# Antibody Fv mutations against 8-oxo-dGTP diphosphatase

The target is 8-oxo-dGTP diphosphatase from *Anaerobium acetethylicum*.

Target sequence: MSGMSRKNHQMVGGRLLQTNKRYSQLKERQKEKIGLWMYEATYEFYKEHRDLPKGKAQEEIIRSVYEHIEEAGIWIPFYEVKNRYHSKLNTILKHCKRELQE

Starting heavy chain (HC) and light chain (LC), each numbered sequentially: VH: QVQLVQSGAEVRKPGASVTVSCKTSGYTFTDYAIVWVRQAPGQGLEWMGVIYLRLNLRYFAQKFKGRVTLTRDTSTSTVFMELSSLRSDDTAIYYCARKTSDFESGNLSKYLDFWGQGTLVTVSS VL: DIVMTQSPLSLPVTPGEAASISCRSSQSLLIRSGNSLLDWYLQKPGQSPQLLIYLASKRFTGVPHRFSGSGSGTEFTLKISRVEAEDVGVYYCMQDYQGRTFGQGTKVEIK

Predicted structure:
């Protein structure tokens, strides 16, 4: 039996990943990039609709950001990205309104 | 040198679908978005939609929503635009164009700096 | 949708003459930086459109200095100080503030 299964870790695709990794544990540069991706996607939606994404549109943005995180080789659980996005929505809205002078 | 090269002219009957390709070169494919614009004979430019290649997200003009599909192939640096349920008034030249995106510098100016050569799509019975 | 209205729609000119094209938007295009999200494109006969001016007044790389853009908010002007034969074509303004739209175009031609 492999004894390399540690508490709060799981083998995924040959990598030992921390299952309870928090967004705050990401490198500062990684957090900055993810924040910019979240803002870029949401700002483009806001320019088109003058409202924040909801329902399926919101799910699409979160999933797209997460797929790009995976492509960049960054490990973070999906629920952490989803929770971070939700926590940023009011801040993103304020920035969108300010940029567009609303 | 930035280039956008589109596939050749197409003829279709009403009700069919058409796909136009846009092969890019001379820059990092995922750093920019690709916009699709069409021009009916003797008429002006009409914005159709955009694909943001970094995040693989798409936005469409309301007129085209449900009929236009935008896809990418990162291995060939190519974008595809499919227009379905064609009507005679879809006869137009279809252009792809590169849209700048530089959110990291705080520059939100986004313009169409390089354009493909255009693809004539003719829809006739 | 933001409606972009150009005038004139046809502009015959003599080479060496100045030309002025208006573009008006149905809503303000002004953003926080003080810029307006308004671009100008030229489509020469038989060619794809090409970018001339972005953010209402900034010349794109390689665009001759005889082209200048001005205006803010809802009213914009493209000027060509001395029209050359190669400047013939259709000039379009485009807004990128909400649901991108083009003006109808202004055809500049030699008379």
């Amino acid at each position: 039996m492999s004894g390399m299964s540690r508490k709060n870790h799981q083998m995924v695709g040959g990598r030992l990943l921390q299952t309870n990794k928090r967004y705050s544990q990401l490198k500062e540069r990684q957090k900055e990039k993810i924040g910019l991706w979240m803002y870029e996607a949401t700002y483009e939606f806001y320019k088109e609709h003058r409202d924040l994404p909801k329902g399926k549109a919101q799910e699409e943005i979160i999933r797209s950001v997460y797929e790009h995180i995976e492509e960049a080789g960054i490990w973070i659980p999906f629920y952490e990205v989803k929770n971070r996005y939700h926590s940023k929505l009011n801040t993103i809205l304020k920035h969108c309104k300010r940029e567009l002078q609303e | 040198q930035v280039q956008l090269v589109q596939s050749g002219a197409e003829v279709r009957k009403p009700g069919a679908s058409v796909t136009v390709s846009c092969k890019t070169s001379g820059y990092t494919f995922t750093d920019y978005a690709i916009v699709w614009v069409r021009q009916a004979p003797g008429q002006g430019l009409e914005w159709m939609g955009v694909i943001y290649l970094r995040l693989n997200l798409r936005y469409f003009a309301q007129k085209f929503k449900g009929r236009v599909t935008l896809t990418r192939d990162t291995s060939t640096s190519t974008v595809f635009m499919e227009l379905s349920s064609l009507r005679s008034d879809d006869t137009a030249i279809y252009y792809c164009a590169r849209k700048t995106s530089d959110f990291e510098s705080g520059n939100l100016s986004k313009y169409l700096d390089f354009w493909g050569q255009g693809t004539l799509v003719t829809v006739s019975s | 949708d933001i409606v972009m209205t150009q005038s004139p729609l046809s502009l015959p000119v003599t080479p060496g003459e100045a030309a002025s094209i208006s573009c008006r938007s149905s809503q303000s295009l002004l953003i926080r930086s003080g810029n307006s999200l308004l671009d100008w494109y030229l489509q020469k006969p038989g060619q794809s459109p090409q970018l001339l001016i972005y953010l209402a007044s900034k010349r794109f790389t390689g665009v001759p200095h005889r082209f200048s853009g001005s205006g803010s908010g809802t009213e914009f002007t493209l000027k060509i100080s001395r029209v050359e034969a190669e400047d013939v074509g259709v000039y379009y303004c485009m807004q990128d503030y909400q649901g991108r739209t083009f003006g109808q175009g202004t055809k500049v031609e030699i008379k």

All structures and effects come from computed predictions and comparisons between them, not from measurements.

## HC Y52L

HC Y52, in CDR-H2, hydrogen-bonds to target E44 and rests against it. In predicted binding, Y52L is a large improvement over the start, and it becomes the working design. Leucine still touches E44, while HC K99 gains a salt bridge to it and HC R54 meets target W37. The smaller side chain may let its neighbours settle closer.

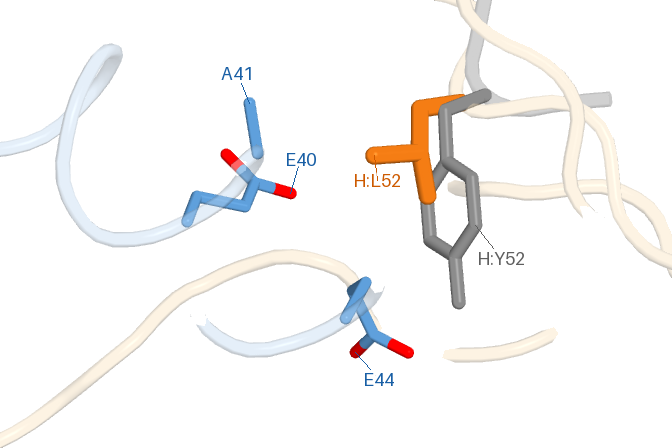
HC Y52L, with the old side chain gray, the new one orange and target E40, A41 and E44 blue. Each close-up shows one of several predicted models, with close polar atoms joined by dashes; the discussion ignores those that don't recur across predictions.

## HC L57I and LC R100S

HC L57 touches target A41, E60, I61 and S64, and LC R100, in CDR-L3, forms salt bridges with target E44 and E48. Predicted affinity goes down, so neither mutation is kept. Isoleucine reaches only A41 and S64, and serine makes no stable contact. Either loss could be responsible.

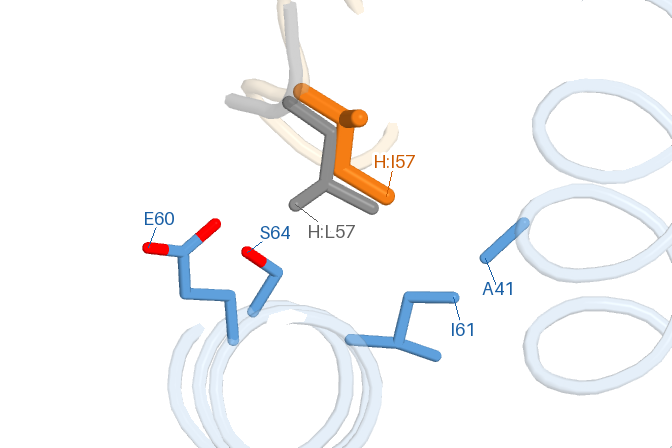
HC L57I with target A41, E60, I61 and S64.

## HC Y59H

HC Y59, in CDR-H2, hydrogen-bonds to the target A41 backbone and lies against target E44 and F45. Y59H leaves a far weaker predicted binder, with no reliable placement on the target. Histidine may be too short to preserve these contacts.

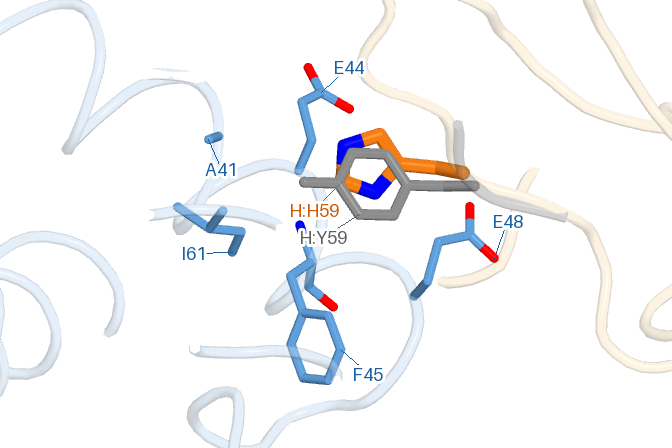
HC Y59H overlaid on the earlier pose, with target A41, E44 and F45.

## HC F103Y

HC F103, in CDR-H3, sits against target Y39, E40 and Y43. Set against the working design, the mutant's computed affinity comes out far behind. Its position is uncertain, but the site may have little room for an added hydroxyl.

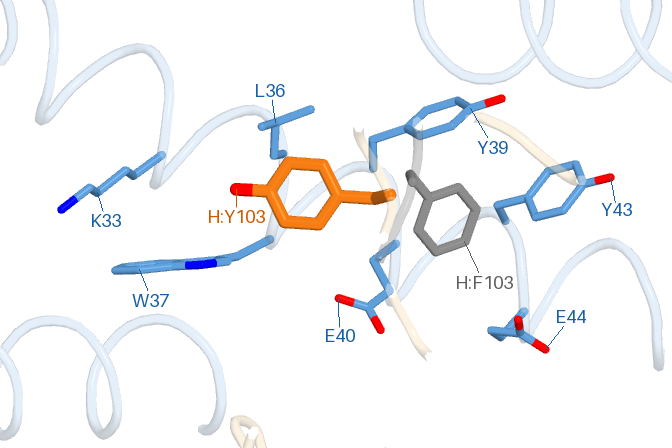
HC F103Y overlaid on the earlier pose, with target Y39, E40 and Y43.

## HC L52R and HC R54H

HC L52 touches target E44, while HC R54 contacts target W37 and H68, with a backbone hydrogen bond to the latter. The mutant's predicted hold is much looser, and no dependable pose emerges. Arginine might crowd HC 52, or histidine might lack the reach needed at HC 54.

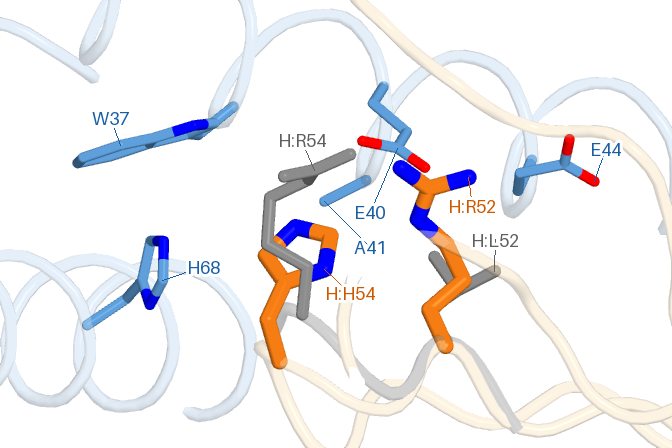
HC L52R and R54H overlaid on the earlier pose, with target W37, E44 and H68.

## HC Y59K and LC Y97W

HC Y59 contacts target A41, E44 and F45. LC Y97, in CDR-L3, lies against target R50 and L100 and hydrogen-bonds to both. The mutant is modelled as a severely compromised binder that cannot be placed reliably. Losing either tyrosine's fit could explain this.

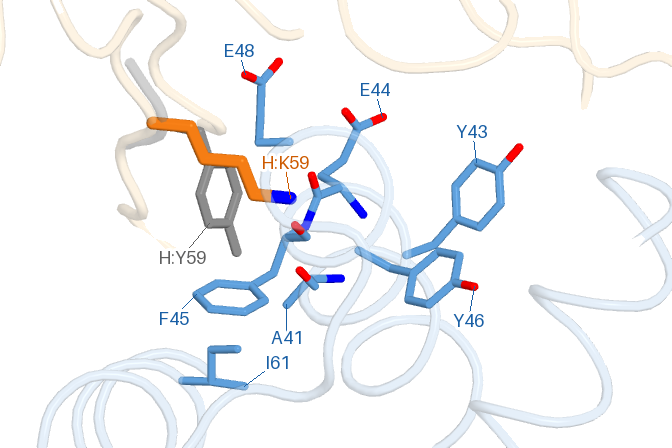
HC Y59K overlaid on the earlier pose, with target A41, E44 and F45.

## LC R32M

LC R32, in CDR-L1, lies against the like-charged target R98 and makes a salt bridge and a backbone hydrogen bond with target E99. In predicted binding, R32M is a large step backward. The pose is unresolved, but the salt bridge may be worth more than relief from the repulsion.

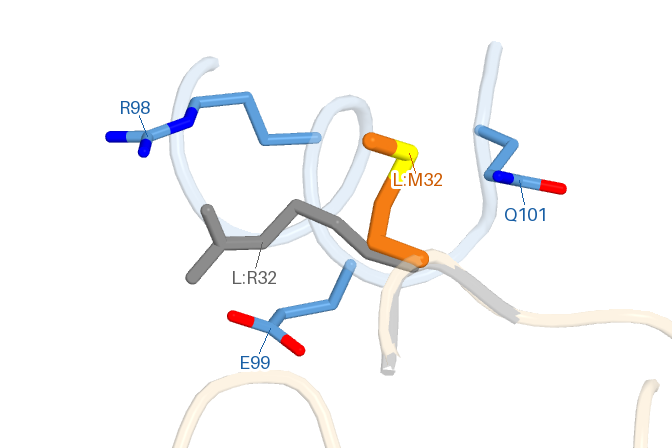
LC R32M overlaid on the earlier pose, with target R98, E99 and Q101.

## HC R54I

HC R54 rests against target W37 and H68. Predicted affinity for R54I drops sharply, and its contacts cannot be assigned. A short, branched, neutral side chain probably cannot replace arginine along these rings, close to the acidic target E40.

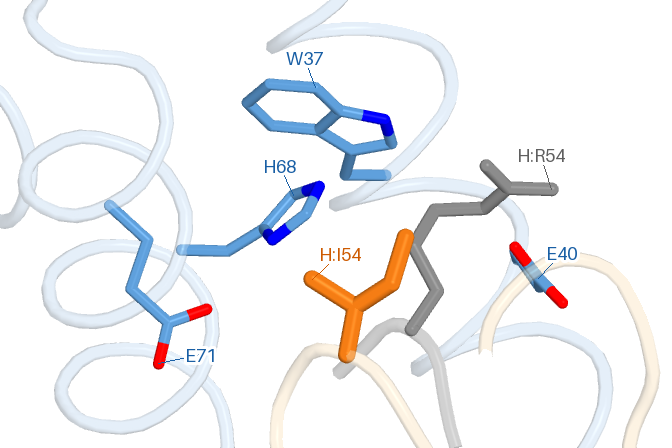
HC R54I overlaid on the earlier pose, with target W37, E40 and H68.

## HC L55W and HC L108A

HC L55, in CDR-H2, nestles among target W37, A41, V65 and H68, and HC L108, in CDR-H3, touches target Y43 and E99. The pair leaves a much weaker predicted binder without a trustworthy pose. Tryptophan may overfill one site, or alanine may leave a gap at the other.

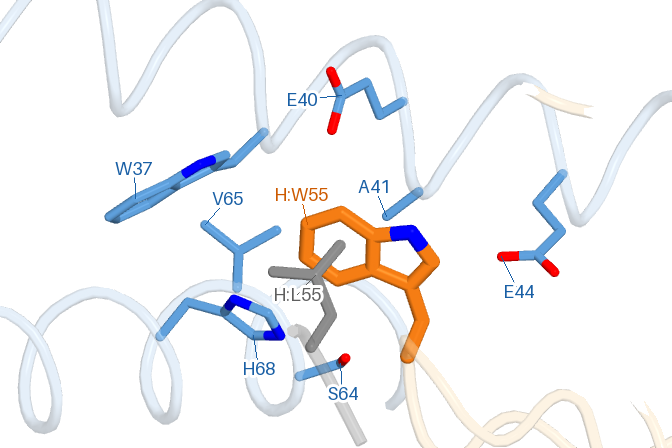
HC L55W with target W37, A41, V65 and H68.

## HC L57K and HC Y59R

HC L57 and Y59 together cover target A41, E44, F45, E60, I61 and S64. The mutant's computed affinity falls far behind that of the working design, and its placement is unclear. Despite the nearby glutamates, charged side chains may suit this partly nonpolar patch poorly.

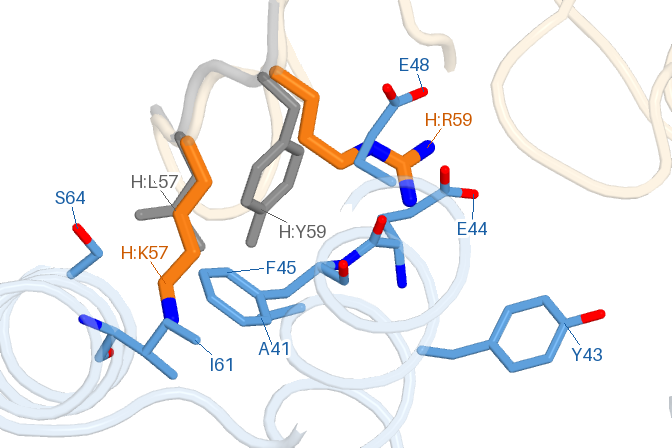
HC L57K and Y59R overlaid on the earlier pose, with target A41, F45 and I61.

## LC L37Y

LC L37, in CDR-L1, only grazes target K47. Judged against the working design, the mutant's predicted hold is far looser. The Fv adopts a different pose, with tyrosine touching and hydrogen-bonding to target E70. The larger ring may not fit the original arrangement.

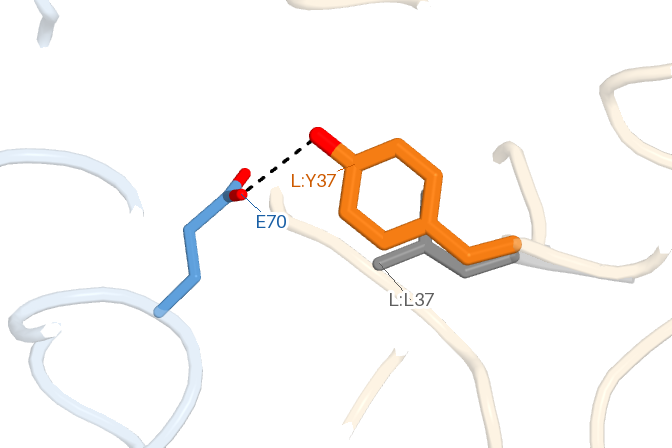
LC L37Y with target E70, the old binder overlaid on the new pose.

## HC L55Q and LC D96Y

HC L55 touches target W37, A41, V65 and H68. LC D96, in CDR-L3, holds target K47 through a salt bridge and a backbone hydrogen bond. The mutant is predicted to be a badly compromised binder, with no settled pose. Burying a polar amide or losing the charge pair could each be costly.

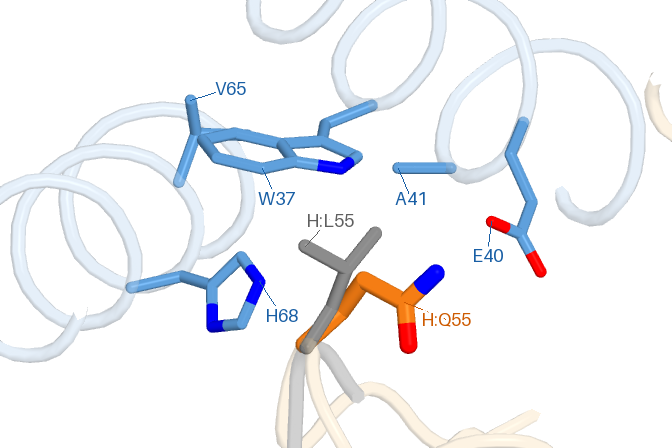
HC L55Q overlaid on the earlier pose, with target W37, A41, V65 and H68.

## HC K99G and LC Q98N

HC K99, in CDR-H3, forms a salt bridge with target E44, and LC Q98, in CDR-L3, touches and hydrogen-bonds to target R50. In predicted binding, the pair is an improvement, and both join HC Y52L in the working design.

Glycine makes no stable contact, and asparagine touches R50 without the hydrogen bond. Elsewhere, HC R58 gains a salt bridge to target E60 and HC S101 a hydrogen bond to target E40. The loops may have adjusted favorably, though neither mutation can be credited alone.

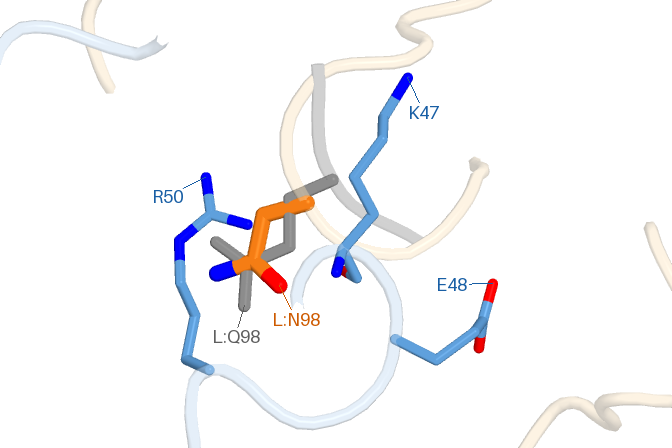
LC Q98N with target K47, E48 and R50.

## HC L57F and LC Y97I

HC L57 sits among target A41, E60, I61 and S64, while LC Y97 engages target R50 and L100. Predicted affinity falls steeply from the updated working design, and the pose is unreliable. Phenylalanine may be too bulky, or isoleucine a poor substitute for the tyrosine ring.

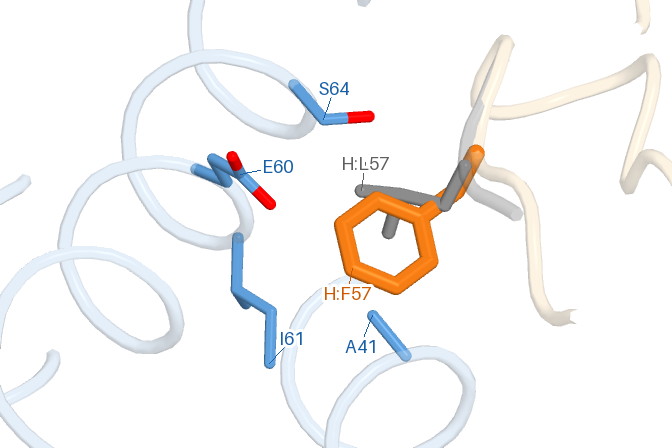
HC L57F with target A41, E60, I61 and S64.

## HC L57S and HC R58Y

HC L57 contacts target A41, E60, I61 and S64, and HC R58 pairs with that same E60. The mutations leave a far weaker predicted binder. Serine instead hydrogen-bonds to target H49, which tyrosine just brushes. This probably does little to replace the lost packing and salt bridge.

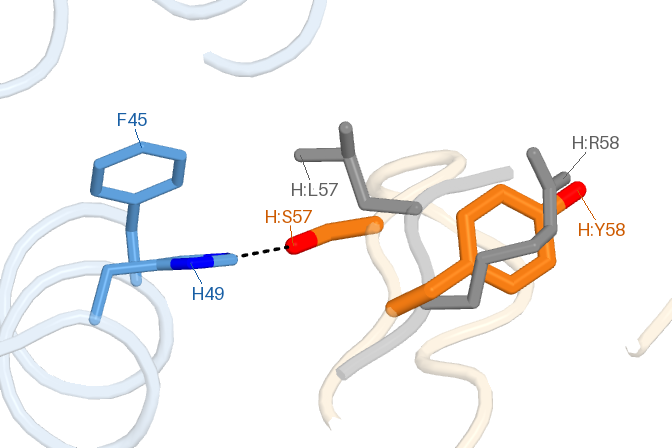
HC L57S and R58Y with target F45 and H49, the old binder overlaid on the new pose.

## HC F103W and LC I31T

HC F103 lies against target Y39, E40 and Y43, and LC I31, in CDR-L1, against target L100. The mutant's computed affinity comes out far behind. Tryptophan touches target L36 and E40, and threonine shifts to target E99. CDR-L1 gains hydrogen bonds to target E99 and Q101, but HC S101, HC E104 and LC R32 lose contacts. The rearrangement seems to cost more than it returns.

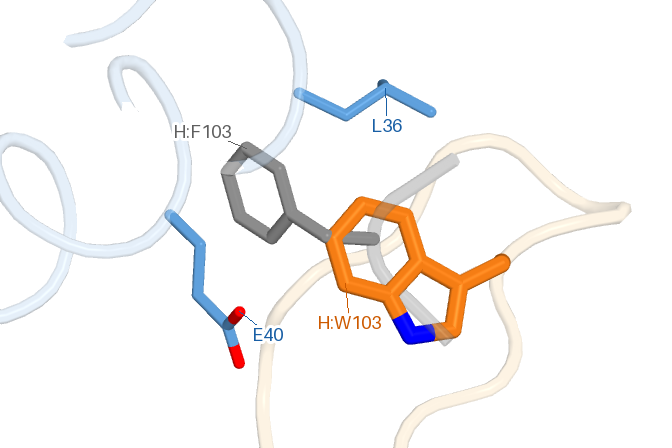
HC F103W with target L36 and E40, the old binder overlaid on the new pose.

## HC F103W

Here only HC F103, which contacts target Y39, E40 and Y43, changes. The predicted hold is looser than the working design's. Tryptophan keeps E40 and Y43 and adds a hydrogen bond to E40, but loses Y39. As with tyrosine, a larger, more polar ring appears to fit less well. The milder loss suggests that LC I31T added to the damage in the double mutant.

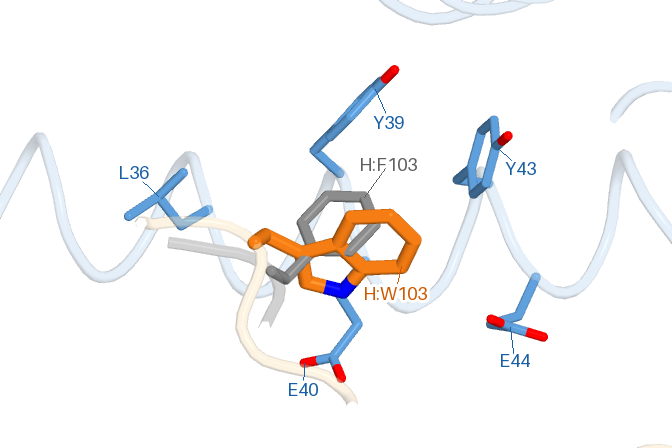
HC F103W with target Y39, E40 and Y43.

## The resulting design

The best design carries HC Y52L, HC K99G and LC Q98N. Its interface is confidently modelled, and it is predicted to bind far better than the start.

Sequence: VH: QVQLVQSGAEVRKPGASVTVSCKTSGYTFTDYAIVWVRQAPGQGLEWMGVILLRLNLRYFAQKFKGRVTLTRDTSTSTVFMELSSLRSDDTAIYYCARGTSDFESGNLSKYLDFWGQGTLVTVSS VL: DIVMTQSPLSLPVTPGEAASISCRSSQSLLIRSGNSLLDWYLQKPGQSPQLLIYLASKRFTGVPHRFSGSGSGTEFTLKISRVEAEDVGVYYCMQDYNGRTFGQGTKVEIK

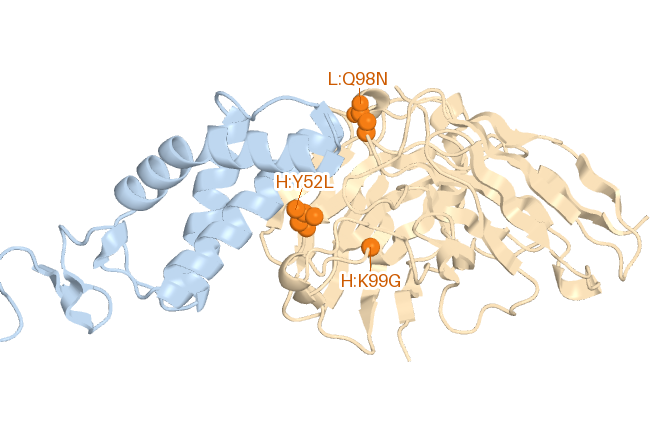
The whole complex, with the target pale blue, the binder pale orange and the mutated side chains as orange spheres.

## What the target wants

The predictions favor closely fitted CDR-H2 side chains on the target's helices: leucine at HC 52, arginine at HC 54 against target W37 and H68, and tyrosine at HC 59 against target E44 and F45. HC 103 favors phenylalanine over tyrosine or tryptophan. Leucines at HC 55, 57 and 108 also look worth keeping, though they are changed only in double mutants.

Around this core, the predictions favor positive charges facing target glutamates: HC R54 with E40, HC R58 with E60, HC K110 with E44, LC R100 with E44 and E48, and LC R32 with E99. LC D96 and Y97 complement target K47 and R50.

They disfavor extra bulk at HC 103 or LC 37, neutral replacements for HC R54 or LC R32, and probably polar or aromatic replacements for HC L55 and L57. Not every polar contact needs preserving, however: both predicted gains give up a direct bond to target E44 while contacts form elsewhere.